# Minibinder edits against a Chloroflexota response regulatory domain-containing protein

Target sequence: MTEKPIALIIEDDSDQAEIFTQALRQAGYETHTSYDGKDGLKCIRELRPHIVILDLHLPFLQGDEILKIVRQDPEIKDTKIILATANPQWAEPLREESDLVLIKPVAFGQLQILATRLLSDKSLR

Starting binder: SKLSPREIVQLAFNKFLLGKDLEEMKYYFDEYIEVVEELLKNASEEDKEYLEFSKKNMELFFEKIKEENQ

Predicted starting complex, target first:
């Protein structure tokens, strides 16, 4: 049996989290969900996910703070992070620290196609 | 019945993501940039922010893809 790559969704809105979860499952990921930033950061360290979908506006520890902590920690600095935000202005200073920014609302099909591309990307070369 | 600027940009992005190799991805990247530039000519202030962000976002993303496939 081949173990599935792990996707972590860090999103406090449960309806949004469910949409992201289903899209990533359809793309072949094993999914985990965190509903606040503190739990999200803990899960990044513990699960070492292949990809993280990170909402910028979160309770307790905001997405920009999580991104900064991840990029400064040599154990996890290379974690693939896709930012999700309704406000492009919040993502502008973070653009080079993330792997991609998605502007909400994010269509299910778009996330599924993107996640599938990223899962198979190592052989794109 | 007509597609919004966001829907047009999303379709162009999906074509790029489905590219079978870097040459095809480059073709659809160029198409994406041209689509965004055309939409910017008559964009509302609200759409302008989205479109400008989307263009920079795509430029950075394609550069990362190219670097990973050297």
């Amino acid at each position: 049996m081949t173990e599935k790559p792990i996707a972590l969704i860090i999103e406090d809105d449960s309806d949004q989290a469910e949409i992201f979860t289903q899209a990533l499952r359809q793309a072949g990921y094993e999914t985990h969900t965190s509903y606040d930033g503190k739990d999200g950061l803990k899960c990044i360290r513990e699960l070492r996910p292949h990809i993280v979908i990170l909402d910028l506006h979160l309770p307790f520890l905001q997405g920009d703070e999580i991104l900064k902590i991840v990029r400064q920690d040599p154990e996890i600095k290379d974690t693939k992070i896709i930012l999700a935000t309704a406000n492009p202005q919040w993502a502008e200073p973070l653009r080079e620290e993330s792997d991609l920014v998605l502007i909400k609302p994010v269509a299910f099909g778009q996330l599924q196609i993107l996640a599938t591309r990223l899962l198979s990307d190592k052989s794109l070369r | 019945s007509k597609l919004s600027p966001r829907e047009i940009v999303q379709l162009a992005f999906n074509k790029f993501l489905l590219g079978k190799d870097l040459e095809e991805m480059k073709y659809y990247f160029d198409e994406y940039i041209e689509v965004v530039e055309e939409l910017l000519k008559n964009a509302s202030e609200e759409d302008k922010e989205y479109l400008e962000f989307s263009k920079k976002n795509m430029e950075l993303f394609f550069e990362k893809i190219k670097e990973e496939n050297q």

All structures and effects here were computed rather than measured, with each outcome drawn from a comparison of predicted interfaces.

## Helix 2 and the target-facing side of helix 3

The first variant took E to D at binder position 23. The predicted call was no real change in binding. Neither acidic side chain made lasting contact with the target from this spot on helix 2, so the starting design remained the template, the best design so far.

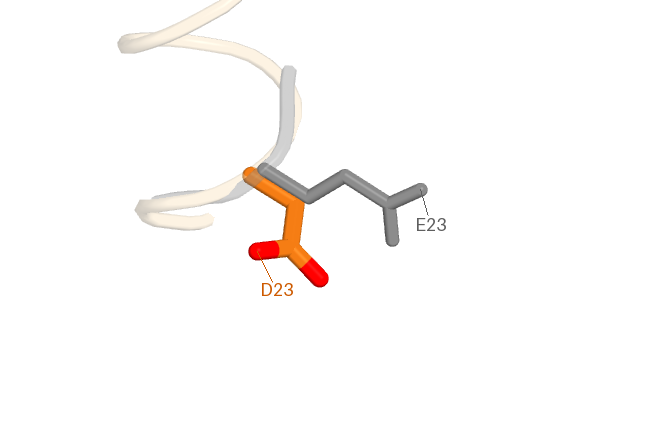
E to D at position 23, with the old side chain gray and the new one orange; target residues, blue in other close-ups, are too distant to appear. Dashes in these pictures mark polar contacts in a single prediction; the discussion ignores those that don't recur across predictions.

What happened to predicted binding with F to H at position 53 was that it fell steeply. On helix 3, F53 had nestled among target P88, A91, R95, V101 and I103, whereas the variant could not be placed reliably. The smaller, more polar histidine ring probably suited this largely nonpolar patch poorly.

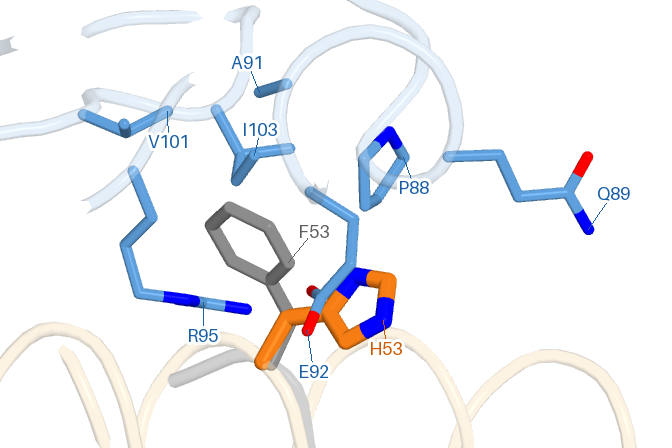
F to H at position 53, overlaid on the template's pose, with target P88, A91, R95, V101 and I103.

When it came to F to H at position 29 with K to R at position 64, modelled binding stayed about where it was. Position 29 had no lasting contact either way. K64 had rested against target D99, and R64 hydrogen-bonded to the backbone of target E96, S98 and D99. Lost contacts with target Q89 and L124 may have offset that gain, and neither edit was kept.

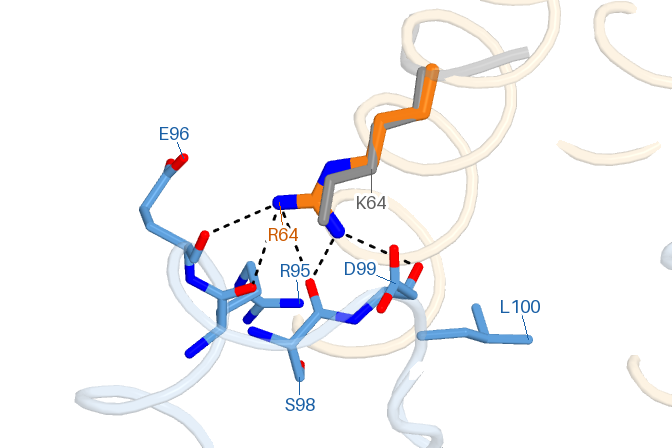
K to R at position 64, near target E96, S98 and D99.

N to D at position 57 with F to K at position 61 was flagged as far looser than the template in the prediction. N57 had hydrogen-bonded to the backbone of target V101, and F61 had lain against target L100, L114 and L118. No dependable pose emerged. A charge among leucines was a plausible cause, though the two edits were not separated.

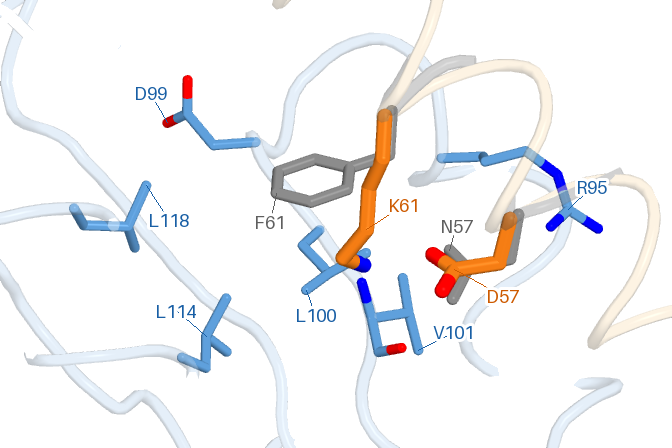
F to K at position 61 and N to D at position 57, overlaid on the template's pose, with target L100, V101, L114 and L118.

When the binder took on N to E at position 57 and E to A at position 67, its predicted engagement was enhanced. E57 kept the backbone bond to target V101, leaned on target L100 and formed a salt bridge with target R95. Binder R6 and Q10 also gained bonds to the target backbone. Position 67 held no steady contact, so glutamate's reach and charge were the likelier explanation. Both edits entered the template.

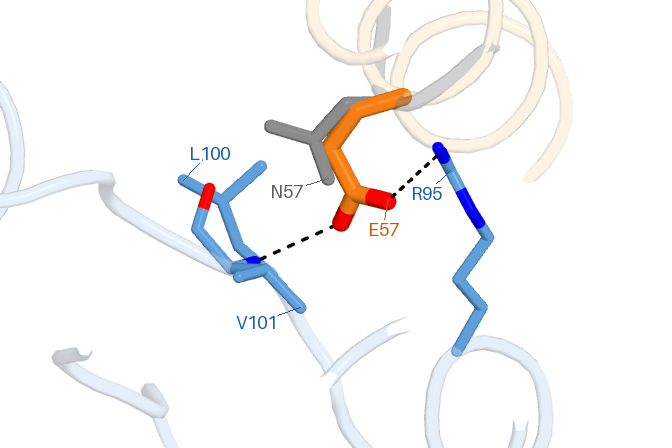
N to E at position 57, with target R95, L100 and V101.

## Helix 1, its loop and the middle of helix 3

Once N to I at position 14 and G to A at position 19 were in the sequence, predicted affinity was lower. I14 kept the contact with target I113 and added target Q110. In the loop, however, G19's backbone had hydrogen-bonded to target R117, which A19 only grazed. Glycine may have allowed a turn that alanine made less easily.

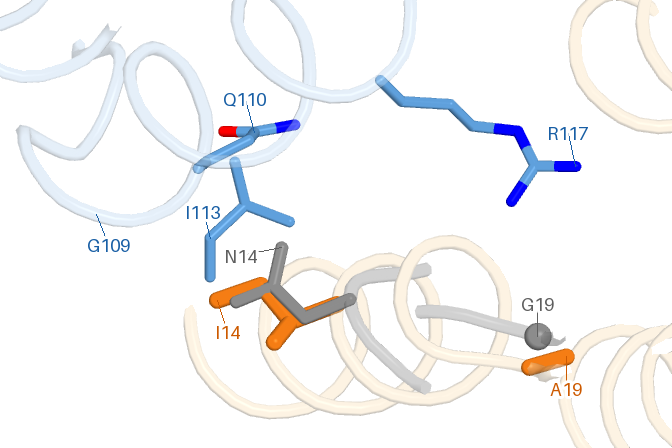
N to I at position 14 and G to A at position 19, with target Q110, I113 and R117.

Next came R to N at position 6 with F to I at position 53. The predicted call was sharply reduced binding. R6 had bonded to the backbone of target K104, and F53 had covered the patch around target V101 and I103. The new pose was too uncertain to read, but branched isoleucine, although nonpolar, may have been a poor substitute for a flat ring.

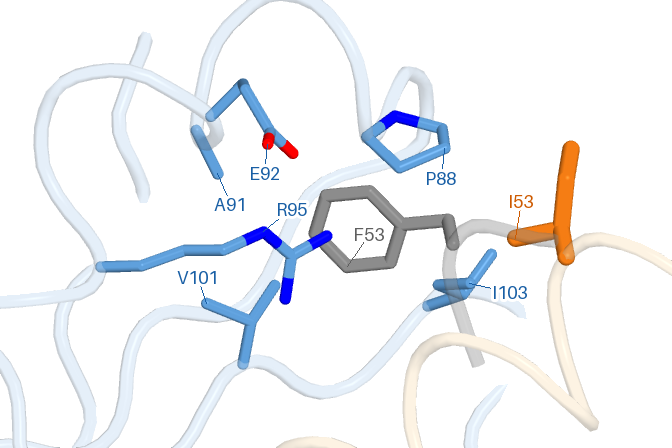
F to I at position 53, with target P88, A91, R95, V101 and I103.

With R to Q at position 6 and E to D at position 57, computed binding went down. Q6 bonded to the target backbone at I103 instead of K104. D57 held on to target V101 but lost target L100 and the salt bridge to target R95. Aspartate has glutamate's charge and one less carbon, which suggested that reach mattered.

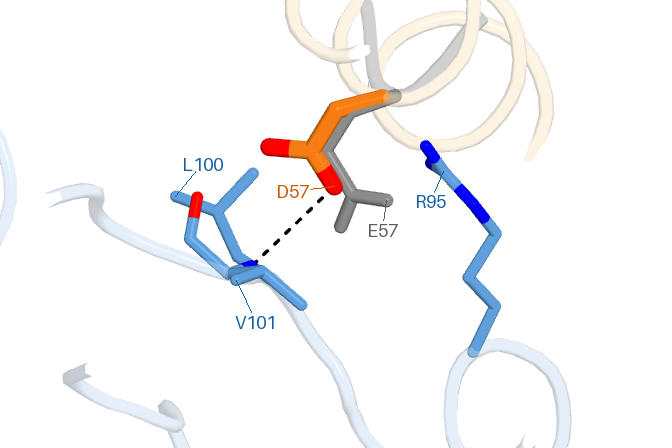
E to D at position 57, with target R95, L100 and V101.

As for Q to I at position 10 with F to M at position 61, predicted binding got much worse. Q10 had bonded to the backbone of target P105 and touched target Q110, while F61 had met target L100 and L124. The variant had no trustworthy pose. Losing the amide, the rigid ring or both could have been responsible.

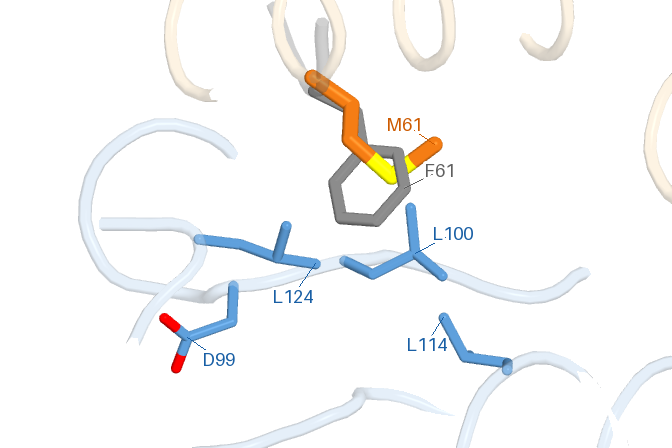
F to M at position 61, with target L100, L114 and L124.

N to E at position 14 with K to D at position 20 was predicted to be about indistinguishable from the template. E14 kept target I113 and added packing and a backbone bond at target Q110. D20 brushed target R117, where K20 had made no steady contact. These additions brought no clear benefit and were not carried forward.

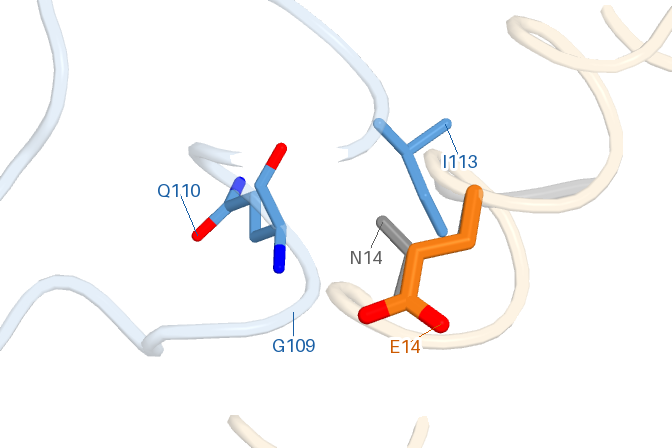
N to E at position 14, with target Q110 and I113.

When the binder took on R to D at position 6 and L to V at position 18, its modelled engagement was impaired. D6 lost the bond to the backbone of target K104, plausibly because a carboxylate cannot donate a hydrogen bond. L18 had rested on target I113, which the shorter V18 only skimmed. Either loss could have contributed.

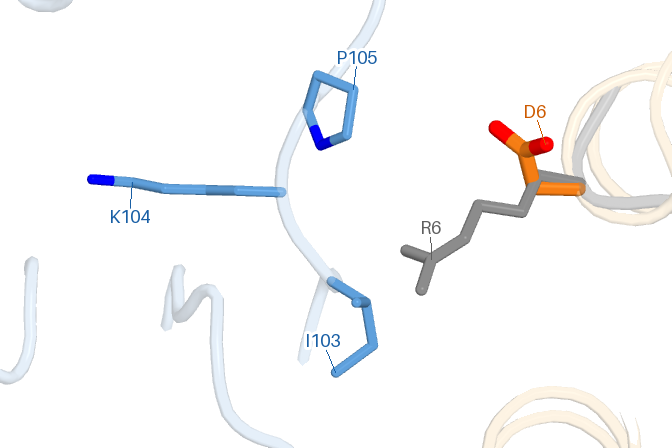
R to D at position 6, with target I103, K104 and P105.

## Helix 3 along the target's P88 to R95 stretch

Once E to H at position 49 and E to S at position 57 were in place, expected affinity was lower. E49 had touched target P88 and hydrogen-bonded to target Q89, but H49 hardly reached either. Short, neutral S57 lost both the salt bridge to target R95 and the bond to target V101, again consistent with a need for reach.

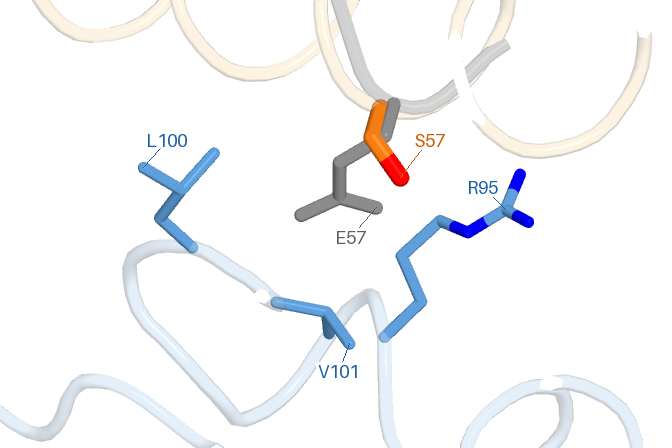
E to S at position 57, with target R95, L100 and V101.

The next variant carried K to P at position 56. The predicted call was enhanced binding. K56 had formed a salt bridge with target E92 but also held its positive charge near target R95. P56 still lay against R95, and binder L60 and K64 gained contacts nearby. Relief of repulsion may have outweighed both the lost bridge and proline's usual strain on a helix. This variant became the template.

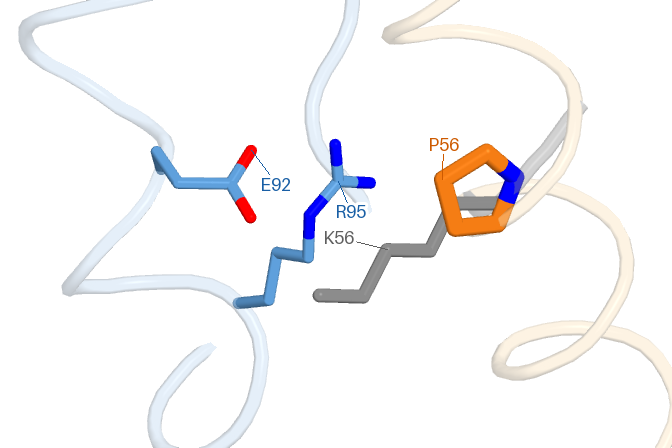
K to P at position 56, with target E92 and R95.

With F to Q at position 53 and N to H at position 69, predicted binding dropped a long way. No reliable pose remained. N69 had only brushed target D121 and L124, so suspicion fell on swapping the F53 ring for a polar amide, in line with the other replacements there.

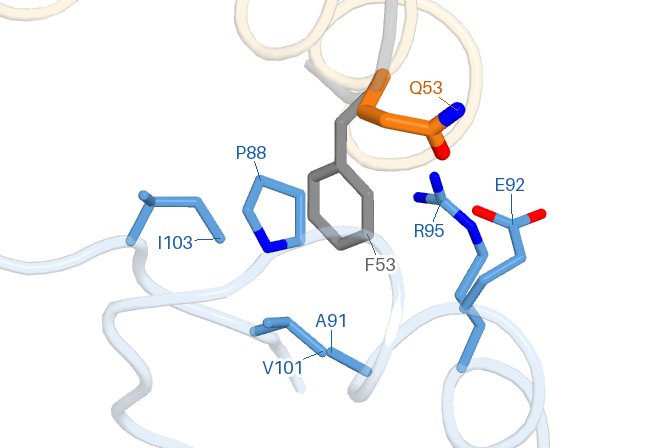
F to Q at position 53, overlaid on the template's pose, with target P88, A91, R95, V101 and I103.

## The target's I103 to R117 stretch

When it came to Q to V at position 10 with M to Q at position 25, computed binding got far worse. V10 settled against target Q110, which Q10 had only grazed in this template, but Q25 gave up most of M25's contact with target R117. Binder L17 also lost its packing on R117, G19 its bond to it, and F13 its contact with target L100. Loosening around R117 was a plausible cause.

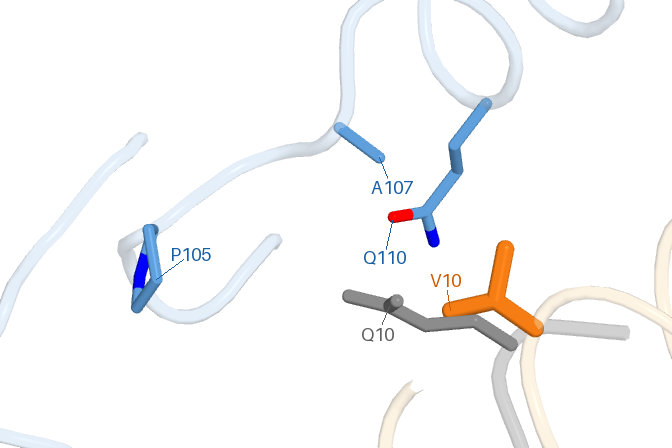
Q to V at position 10, with target P105, A107 and Q110.

R to Q at position 6 with S to V at position 54 was flagged as tighter than the template in the prediction. Q6 replaced arginine's bond to target K104 with bonds to the backbone of target I103 and P105, and binder Q10 regained its hold on target P105 and Q110. Position 54 made no lasting contact, though an indirect effect was possible. Q6 had earlier appeared in a poorer variant alongside D57 and was never tested alone. Both edits were kept.

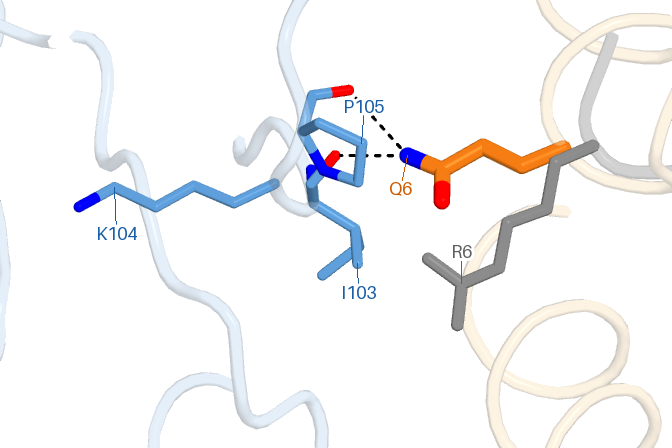
R to Q at position 6, with target I103, K104 and P105.

## The whole interface

That last variant was the best overall, with a confidently modelled interface and far better predicted binding than the start. It carried R to Q at position 6, S to V at 54, K to P at 56, N to E at 57 and E to A at 67.

Final binder: SKLSPQEIVQLAFNKFLLGKDLEEMKYYFDEYIEVVEELLKNASEEDKEYLEFVKPEMELFFEKIKAENQ

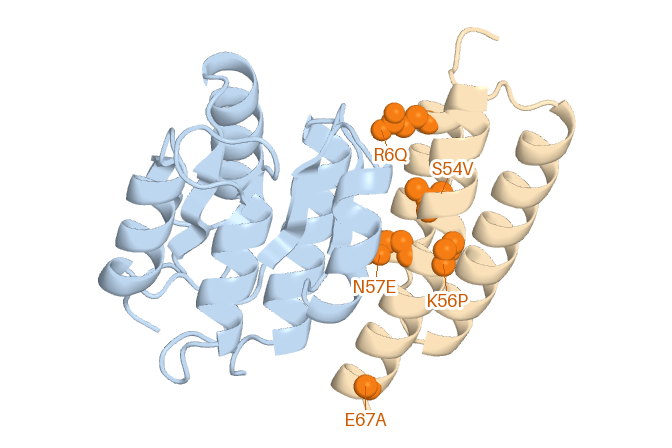
The final complex, with the target pale blue, the binder pale orange and side chains that differ from the start as orange spheres.

On helix 3, the predictions favored phenylalanine at binder position 53 for the patch around target V101 and I103, and a long acidic side chain at 57 to reach both target R95 and the V101 backbone. They preferred proline to lysine at 56, and apparently phenylalanine at 61 against target L100.

Elsewhere, where the evidence came only from paired edits, they favored hydrogen-bond donors such as glutamine at 6 and 10, facing the target backbone around P105. The best design also retained binder L17, L18, G19 and M25 around target I113 and R117. The changes to avoid, as modelled, were replacing either phenylalanine, shortening position 57, putting an acid at 6 and disturbing the contacts around target R117.